Researcher: The target is a molybdopterin synthase catalytic subunit from Pseudomonadota: MDVRVQEEPFDAAAEYAAFRAADGRGATVMFTGTVRGHGADADIAAMTLEHYPAMTGKVLEDIVAEARARWPLKAVRVIHRHGRLTPGEEIVLVLTAADHRHDAFAAAQFLMDWLKTKAPFWKREETASGPRWVGAKSSDDEAAARWEK

The starting binder is an antibody Fv, numbered sequentially along each chain: VH: EVQLQESGPSLVKPSQTLSLTCSVTGDSVTAIWWSWIRKFPGNKLEYMGYISNKGSTYYHPSLKSRISITRDTSKNQYYLQLNSVTTEDTATYYCASISGYVWGAGTTVTVSS VL: DIVLTQSPATLSVTPGDSVSLSCRASQSVDKLLHWYQQKSHESPRLLIKYASTLLSGIPSRFSGSGSGTDFTLSINSVETEDFGMYFCQQIKTLPETFGGGTKLEIK

Co-folded model of the target and the binder:
């Protein structure tokens, strides 16, 4: 499976090792994103990353299929978490493999830009007055738009 | 804190259009996805559809020909429009976050000739 | 559409009784099932998400179990504030669907 959506942590080093064992040639790109400990989230010990399960898997599969259509990828792996996360925990893993490094880099960047805006994930923060949600930023929308068809 | 409040008519005549407003306070209508759900007499719940944080929509197939969900980000509101109502559309209408964490108080709409 | 069948339709109990409410899906929804409580003249209140995860602020006498097609909401030692309607909801496949409800009432 190219895509996994899960609450539990993943082991990025083990996933990379398995990904490389399946393809020993060409260029491989690995990206991980983690929960930051500063900015808007600095005063909150934890956040919850919610998603819409009826759509999440399909949306991520469609994004990966588009990456495969645009670049000659040998392999793709995307793992995205949801649920309660604390600073330093990894949220997402993207692995791409291609014969040429440009294709692997471009696909990885495309995948991340579209995941951040098209996938139905959002942050729920617990505050003294109840839950609050943090939506997408305009800079994320601009980054995603540069990949317009 | 996030709060949802439905508003609109309590009585609509058959063949008319039902229009409801959900006012969102405590967060932006563009932050997450929002739903309309109705409860019929007899306690049957029906998921009517959603509007996403980007404004795209989903409608229950049985309602698709006559339902519209829209939003006005400047007023922080989203809306339900249901055309050509019949007495079978009599229900309590709820707005809710798609996650189910927050619901409006509900508004009862009677369709009667 | 995925049909959710709740049983029993009505459950009459005395406070202090322990009860189990059933929700059965017409096809697998994995663990993508929520439980709601709705008391008279109130909106639905989410109790349990993803079959078994209790929401913050919900009393520990509530619990959920199951996966696939068979799900159970359990209330250990029913209290008077627990009487009302209970609904399950599947969130795996659009359109989302609800069960017909179980009414928990005082005997």
């Amino acid at each position: 499976m190219d895509v996994r959506v899960q609450e539990e942590p993943f082991d990025a080093a083990a996933e990379y090792a398995a990904f490389r064992a399946a393809d020993g040639r060409g260029a491989t790109v690995m990206f991980t994103g983690t929960v930051r400990g500063h900015g808007a989230d600095a005063d909150i010990a934890a956040m919850t990353l919610e998603h819409y399960p009826a759509m999440t898997g399909k949306v991520l599969e469609d994004i990966v299929a588009e990456a495969r259509a645009r670049w000659p990828l040998k392999a793709v792996r995307v793992i995205h978490r949801h649920g309660r996360l604390t600073p330093g925990e990894e949220i997402v893993l993207v692995l791409t493999a291609a014969d040429h490094r440009h294709d692997a880099f471009a696909a990885a960047q495309f995948l991340m830009d579209w995941l951040k805006t098209k996938a139905p994930f959002w942050k729920r923060e617990e505050t003294a007055s109840g839950p609050r949600w943090v939506g997408a930023k305009s800079s994320d929308d601009e980054a995603a738009a540069r990949w317009e068809k | 804190e996030v709060q949802l409040q439905e508003s609109g008519p309590s009585l609509v005549k058959p063949s008319q259009t039902l229009s409801l407003t959900c006012s969102v306070t405590g967060d932006s209508v563009t932050a997450i996805w929002w739903s309309w759900i109705r409860k019929f007499p007899g306690n049957k719940l029906e998921y009517m559809g959603y509007i996403s944080n980007k404004g795209s929509t989903y409608y229950h197939p049985s309602l698709k020909s006559r339902i519209s969900i829209t939003r006005d980000t400047s007023k922080n509101q989203y809306y339900l429009q249901l055309n050509s109502v019949t007495t079978e559309d009599t229900a309590t209408y709820y707005c809710a976050s798609i996650s189910g964490y927050v619901w409006g108080a509900g508004t009862t709409v009677t369709v009667s000739s | 559409d995925i049909v959710l069948t709740q049983s029993p339709a009505t459950l009459s109990v005395t406070p202090g009784d322990s009860v189990s409410l059933s929700c059965r899906a017409s096809q697998s929804v994995d663990k993508l099932l929520h439980w709601y409580q709705q008391k008279s003249h109130e909106s639905p209140r989410l109790l349990i998400k993803y079959a078994s995860t209790l929401l913050s602020g919900i009393p520990s006498r509530f619990s959920g179990s199951g996966s696939g097609t068979d799900f159970t909401l359990s209330i250990n030692s029913v209290e008077t504030e627990d009487f009302g309607m209970y609904f399950c909801q599947q969130i795996k496949t659009l359109p989302e669907t609800f069960g017909g409800g179980t009414k928990l009432e005082i005997k």

Where do they meet?

Modeller: The structures are predicted, and every effect on binding is a computed judgment of the modelled interface, with nothing measured. The light chain sits over a target loop carrying Tyr52, Pro53, Ala54 and Met55. The heavy chain also reaches target Tyr52 and extends across Pro120 to the strand residues Trp122, Arg124 and Trp133. This largely aromatic and nonpolar surface has acidic target residues nearby, including Glu50 and Asp141.

Researcher: What does heavy Tyr101→Glu do?

Modeller: This CDR-H3 tyrosine hydrogen-bonds to target Arg124 and lies against both that arginine and Trp133. The mutation is predicted to diminish binding severely, so the starting design stays. No reliable binding pose emerges. Glutamate could in principle pair with the arginine, but it probably cannot replace the broad surface of an aromatic ring.

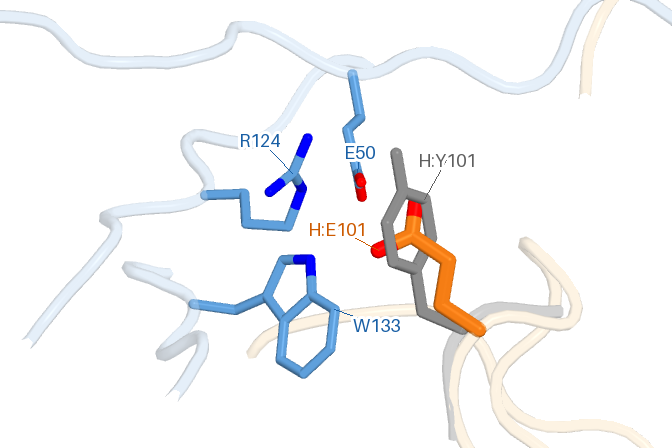
Heavy Tyr101→Glu is laid onto the earlier pose, with the old side chain gray, the new one orange, and target Glu50, Arg124 and Trp133 blue. Dashes in these pictures mark polar contacts in a single prediction; the discussion ignores those that don't recur across predictions.

Researcher: What about heavy Ile32→Met?

Modeller: The isoleucine, in CDR-H1, touches target Trp122 and Trp133. Methionine is computed to be favorable, and this variant becomes the best design so far. Heavy Met32 touches only Trp122, but two hydrogen bonds appear elsewhere: from the heavy Ala31 backbone to target Trp122, and from heavy Tyr101 to target Glu50. Meanwhile, heavy Glu1 leaves target Ser129, heavy Val2 leaves target Trp133, and heavy Asp27 loses its hydrogen bond to that tryptophan's backbone. A flexible, unbranched side chain may let the loop settle more comfortably against Trp122.

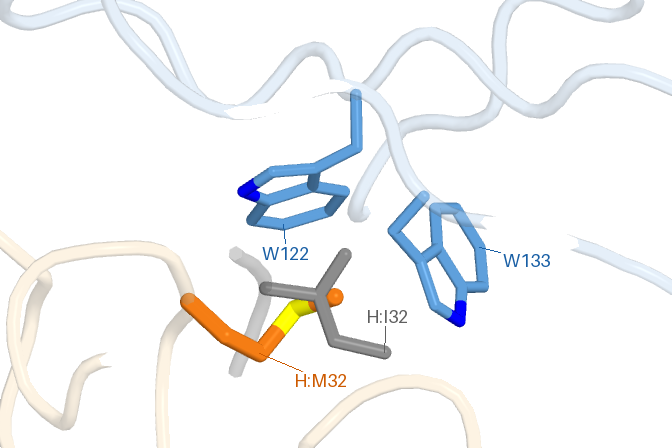
Heavy Ile32→Met is shown with target Trp122 and Trp133.

Researcher: With methionine in place, how does heavy Ser99→Thr fare?

Modeller: The serine, in CDR-H3, has no consistent contact with the target. Threonine is predicted to boost binding and joins heavy Met32 in the best design so far. It rests against target Trp122. Heavy Tyr101 also picks up contact with target Trp133, while light Tyr50 loses contact with target Pro53. The added methyl group plausibly supplies nonpolar surface beside Trp122 without sacrificing the hydroxyl.

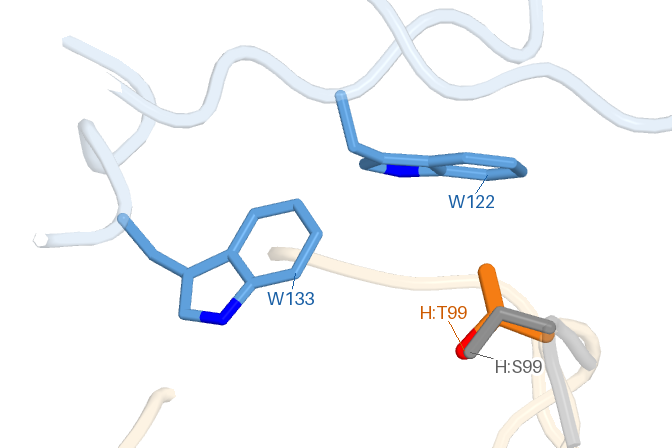
Heavy Ser99→Thr is shown with target Trp122 and Trp133.

Researcher: And light Thr93→Trp?

Modeller: This CDR-L3 threonine only grazes target Ala54. The mutation is computed to be unfavorable and is not kept. Despite its size, tryptophan finds no lasting contact with the target. It may be awkward for the loop to accommodate, though the contacts do not establish a cause.

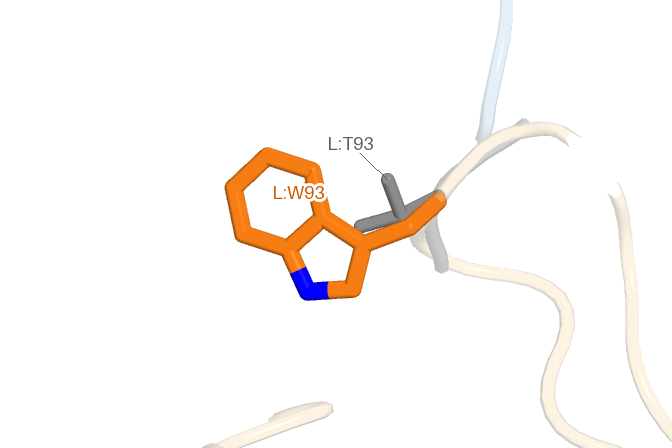
Light Thr93→Trp is shown with no target residue near enough to draw.

Researcher: What happens with heavy Tyr101→Lys?

Modeller: In the best design so far, the tyrosine hydrogen-bonds to target Glu50 and lies against Glu50 and Trp133. Lysine is predicted to destabilize the complex greatly, so tyrosine stays. The variant cannot be placed on the target with confidence. Both charges have now fared poorly here, which suggests that a possible salt bridge is no substitute for the ring and its hydroxyl.

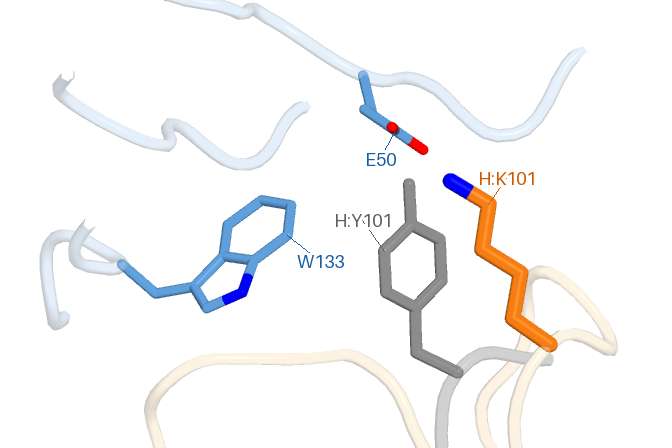
Heavy Tyr101→Lys is shown with target Glu50 and Trp133.

Researcher: How about heavy Ile98→Phe?

Modeller: This CDR-H3 isoleucine touches two target aromatics, Tyr52 and Trp122. Phenylalanine is computed to be highly unfavorable and is dropped. There is no dependable pose from which to read new contacts. One inference is that the space by those rings suits a compact aliphatic group, and a longer, rigid ring crowds it.

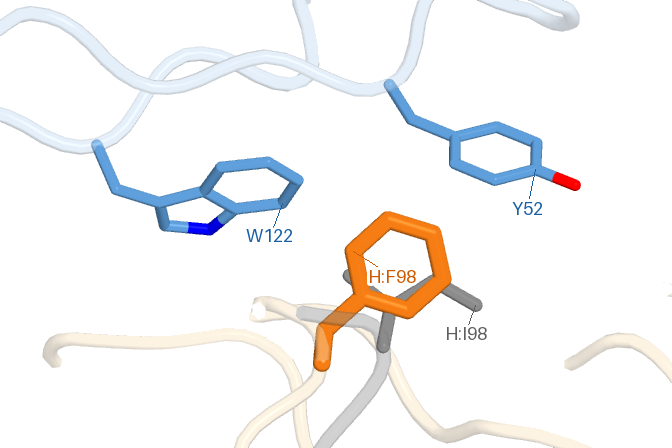
Heavy Ile98→Phe is shown with target Tyr52 and Trp122.

Researcher: What follows from heavy Tyr101→Gly?

Modeller: The tyrosine's contacts are again those with target Glu50 and Trp133. Removing the side chain is predicted to diminish binding sharply, and tyrosine is retained. The pose is uncertain. Glycine may loosen the loop, but it adds no charge, so the simplest explanation for all three replacements is the loss of tyrosine's packing and hydrogen bond.

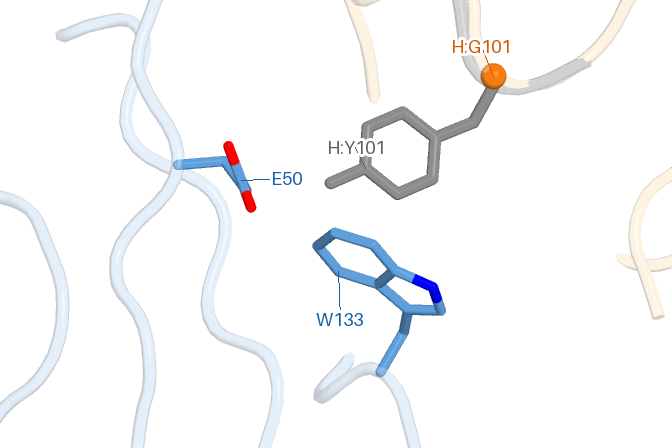
Heavy Tyr101→Gly is laid onto the earlier pose beside target Glu50 and Trp133.

Researcher: What does light Glu96→Tyr do?

Modeller: The glutamate, in CDR-L3, lies against target Tyr52 and hydrogen-bonds to it. This mutation is predicted to destabilize the complex markedly and is set aside. The antibody adopts a different pose, in which light Tyr96 merely brushes target Pro131 and Trp133. The carboxylate probably helps fix the original orientation by accepting a hydrogen bond from Tyr52, in a space where a bulky ring may not fit.

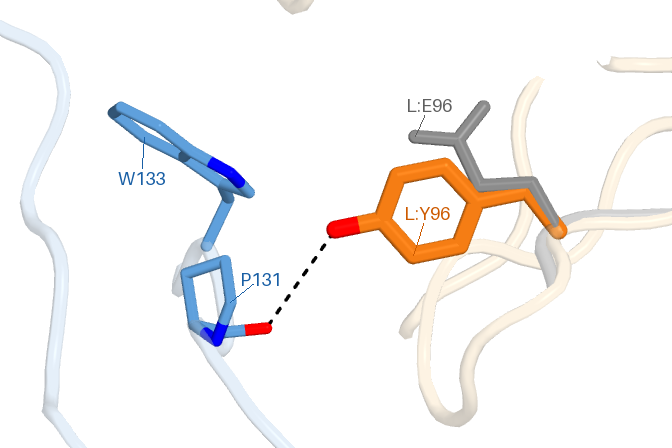
Light Glu96→Tyr is shown with the old binder laid onto the new pose, near target Pro131 and Trp133.

Researcher: And light Leu94→Asp?

Modeller: This CDR-L3 leucine covers target Ala54 and Met55. Aspartate is computed to be strongly unfavorable, so leucine remains. No trustworthy pose results. A short, charged side chain would likely cover these nonpolar residues poorly and pay a price for shedding water beside them.

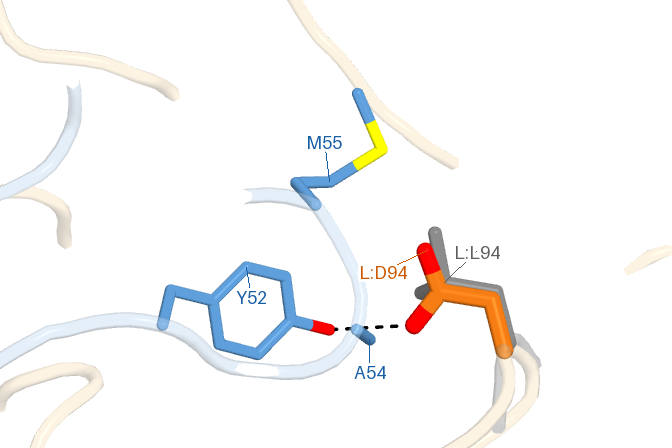
Light Leu94→Asp is shown with target Tyr52, Ala54 and Met55.

Researcher: How does heavy Trp33→Phe fare?

Modeller: From CDR-H1, the tryptophan reaches target Tyr52, Met55, Val59, Pro120 and Trp122. The swap is predicted to diminish binding greatly and is not carried forward. The variant's placement is unresolved. Being aromatic is apparently not enough here, and the larger indole may be needed to span the target's loop, helix and strand residues together.

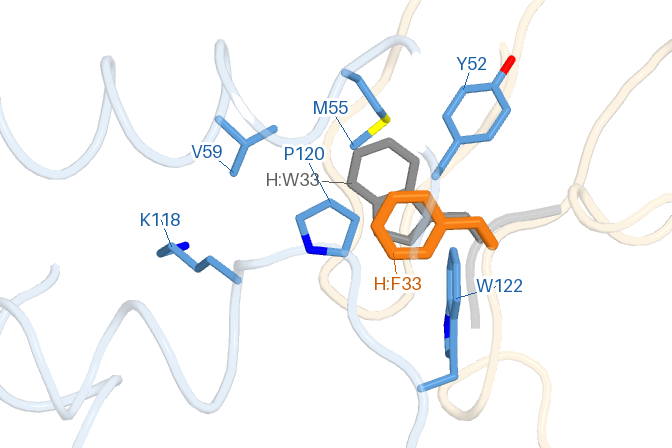
Heavy Trp33→Phe is shown with target Tyr52, Met55, Val59, Lys118, Pro120 and Trp122.

Researcher: What about light Leu94→Tyr?

Modeller: The leucine sits on target Ala54 and Met55, as before. Tyrosine is predicted to destabilize the complex severely, leaving the best design so far unchanged. It keeps the Met55 contact but loses Ala54. Heavy Tyr58 now touches target Met55, and light Ile91 touches target Tyr52. However, heavy Trp33 loses Tyr52, and the hydrogen bonds from heavy Ala31 to target Trp122 and from heavy Tyr101 to target Glu50 disappear. The larger ring seems to shift the interface at the heavy chain's expense.

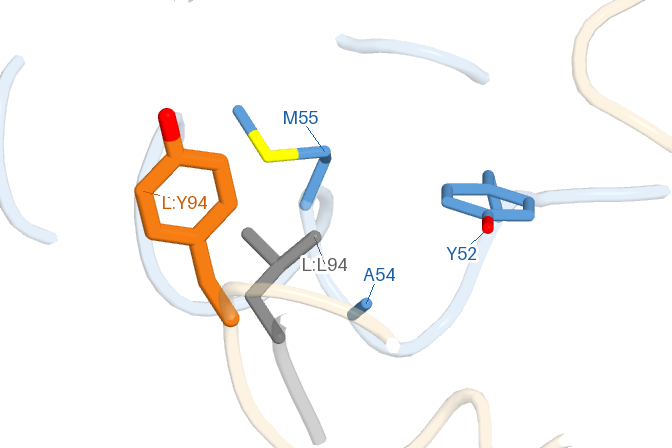
Light Leu94→Tyr is shown with target Tyr52, Ala54 and Met55.

Researcher: What happens with light Lys49→Tyr?

Modeller: This framework lysine forms a salt bridge with target Glu50, though it also lies near the positive charge of target Arg124. Replacing it is computed to be very unfavorable, so lysine stays. The prediction offers no convincing pose. The salt bridge probably matters more than any relief from repulsion by the arginine.

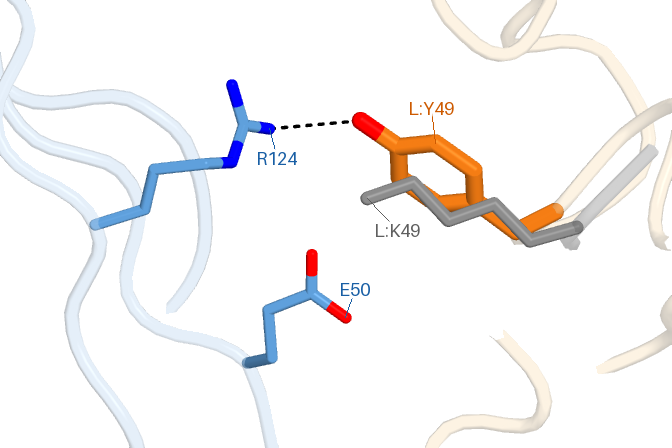
Light Lys49→Tyr is shown with target Glu50 and Arg124.

Researcher: And light Leu94→Val?

Modeller: This again changes the side chain over target Ala54 and Met55. Valine is predicted to diminish binding, though less than aspartate or tyrosine, and is not adopted. It touches Met55 alone. Staying aliphatic seems to limit the harm, while leucine's extra length probably lets it cover both residues without the bulk of a ring.

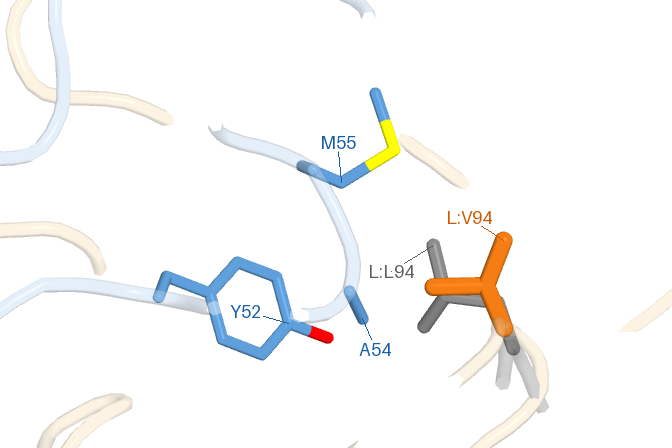
Light Leu94→Val is shown with target Tyr52, Ala54 and Met55.

Researcher: What does heavy Met32→Ile do, with heavy Thr99 present?

Modeller: The methionine rests on target Trp122. Restoring the starting residue is computed to be strongly unfavorable, so methionine is kept. Isoleucine touches Trp122 too, and the contacts do not explain the gap. Both comparisons at this position favor methionine, perhaps for its flexibility and lack of branching.

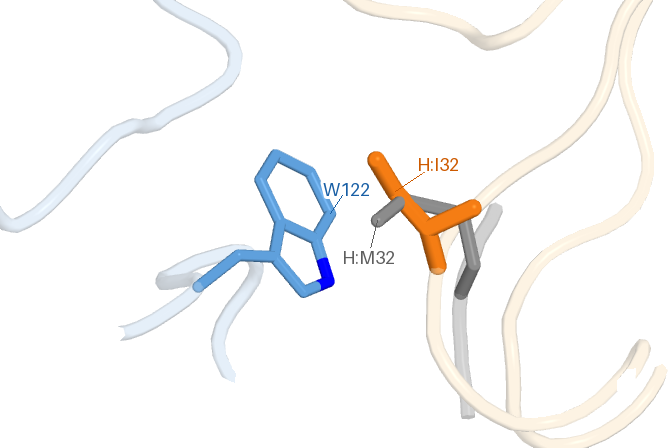
Heavy Met32→Ile is shown with target Trp122.

Researcher: Which design comes out best overall?

Modeller: The one carrying heavy Ile32→Met and heavy Ser99→Thr. It is predicted to bind far better than the starting design, and its interface is modelled with confidence. Its sequence is: VH: EVQLQESGPSLVKPSQTLSLTCSVTGDSVTAMWWSWIRKFPGNKLEYMGYISNKGSTYYHPSLKSRISITRDTSKNQYYLQLNSVTTEDTATYYCASITGYVWGAGTTVTVSS VL: DIVLTQSPATLSVTPGDSVSLSCRASQSVDKLLHWYQQKSHESPRLLIKYASTLLSGIPSRFSGSGSGTDFTLSINSVETEDFGMYFCQQIKTLPETFGGGTKLEIK

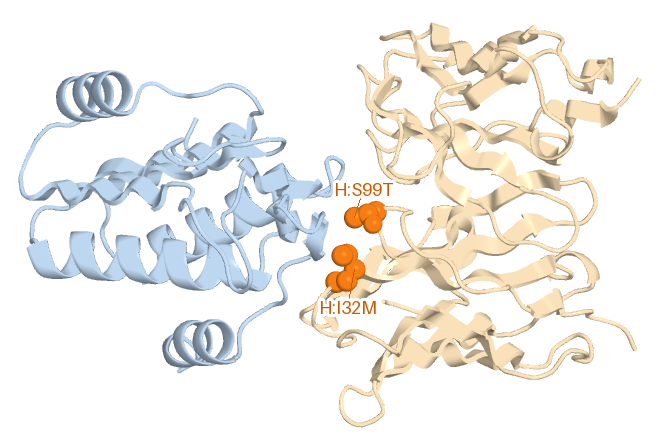
The whole final complex is shown with the target pale blue, the binder pale orange, and the side chains that differ from the start as orange spheres.

Researcher: What does this target want from a binder?

Modeller: The predictions favor closely fitted nonpolar contact around target Tyr52 and Trp122. That means a broad indole at heavy Trp33, a compact aliphatic group at heavy Ile98, a flexible chain at heavy Met32 and the added methyl of heavy Thr99. Over target Ala54 and Met55, they prefer light Leu94 to a shorter, bulkier or charged residue.

They also favor specific polar partners. Heavy Tyr101 hydrogen-bonds to target Glu50 while touching Trp133, light Lys49 offers the same glutamate a positive charge, and light Glu96 hydrogen-bonds to target Tyr52. Heavy Asn53 and Lys54 engage the target's Thr117 backbone and Asp141 respectively, though no variant tests their importance.

The predictions argue against shrinking heavy Trp33, trading heavy Tyr101 for a charge or glycine, and adding aromatic bulk at heavy position 98 or light positions 49, 93, 94 and 96. The computed gains come from modest changes of shape beside target Trp122 that leave the surrounding aromatic and charged side chains in place.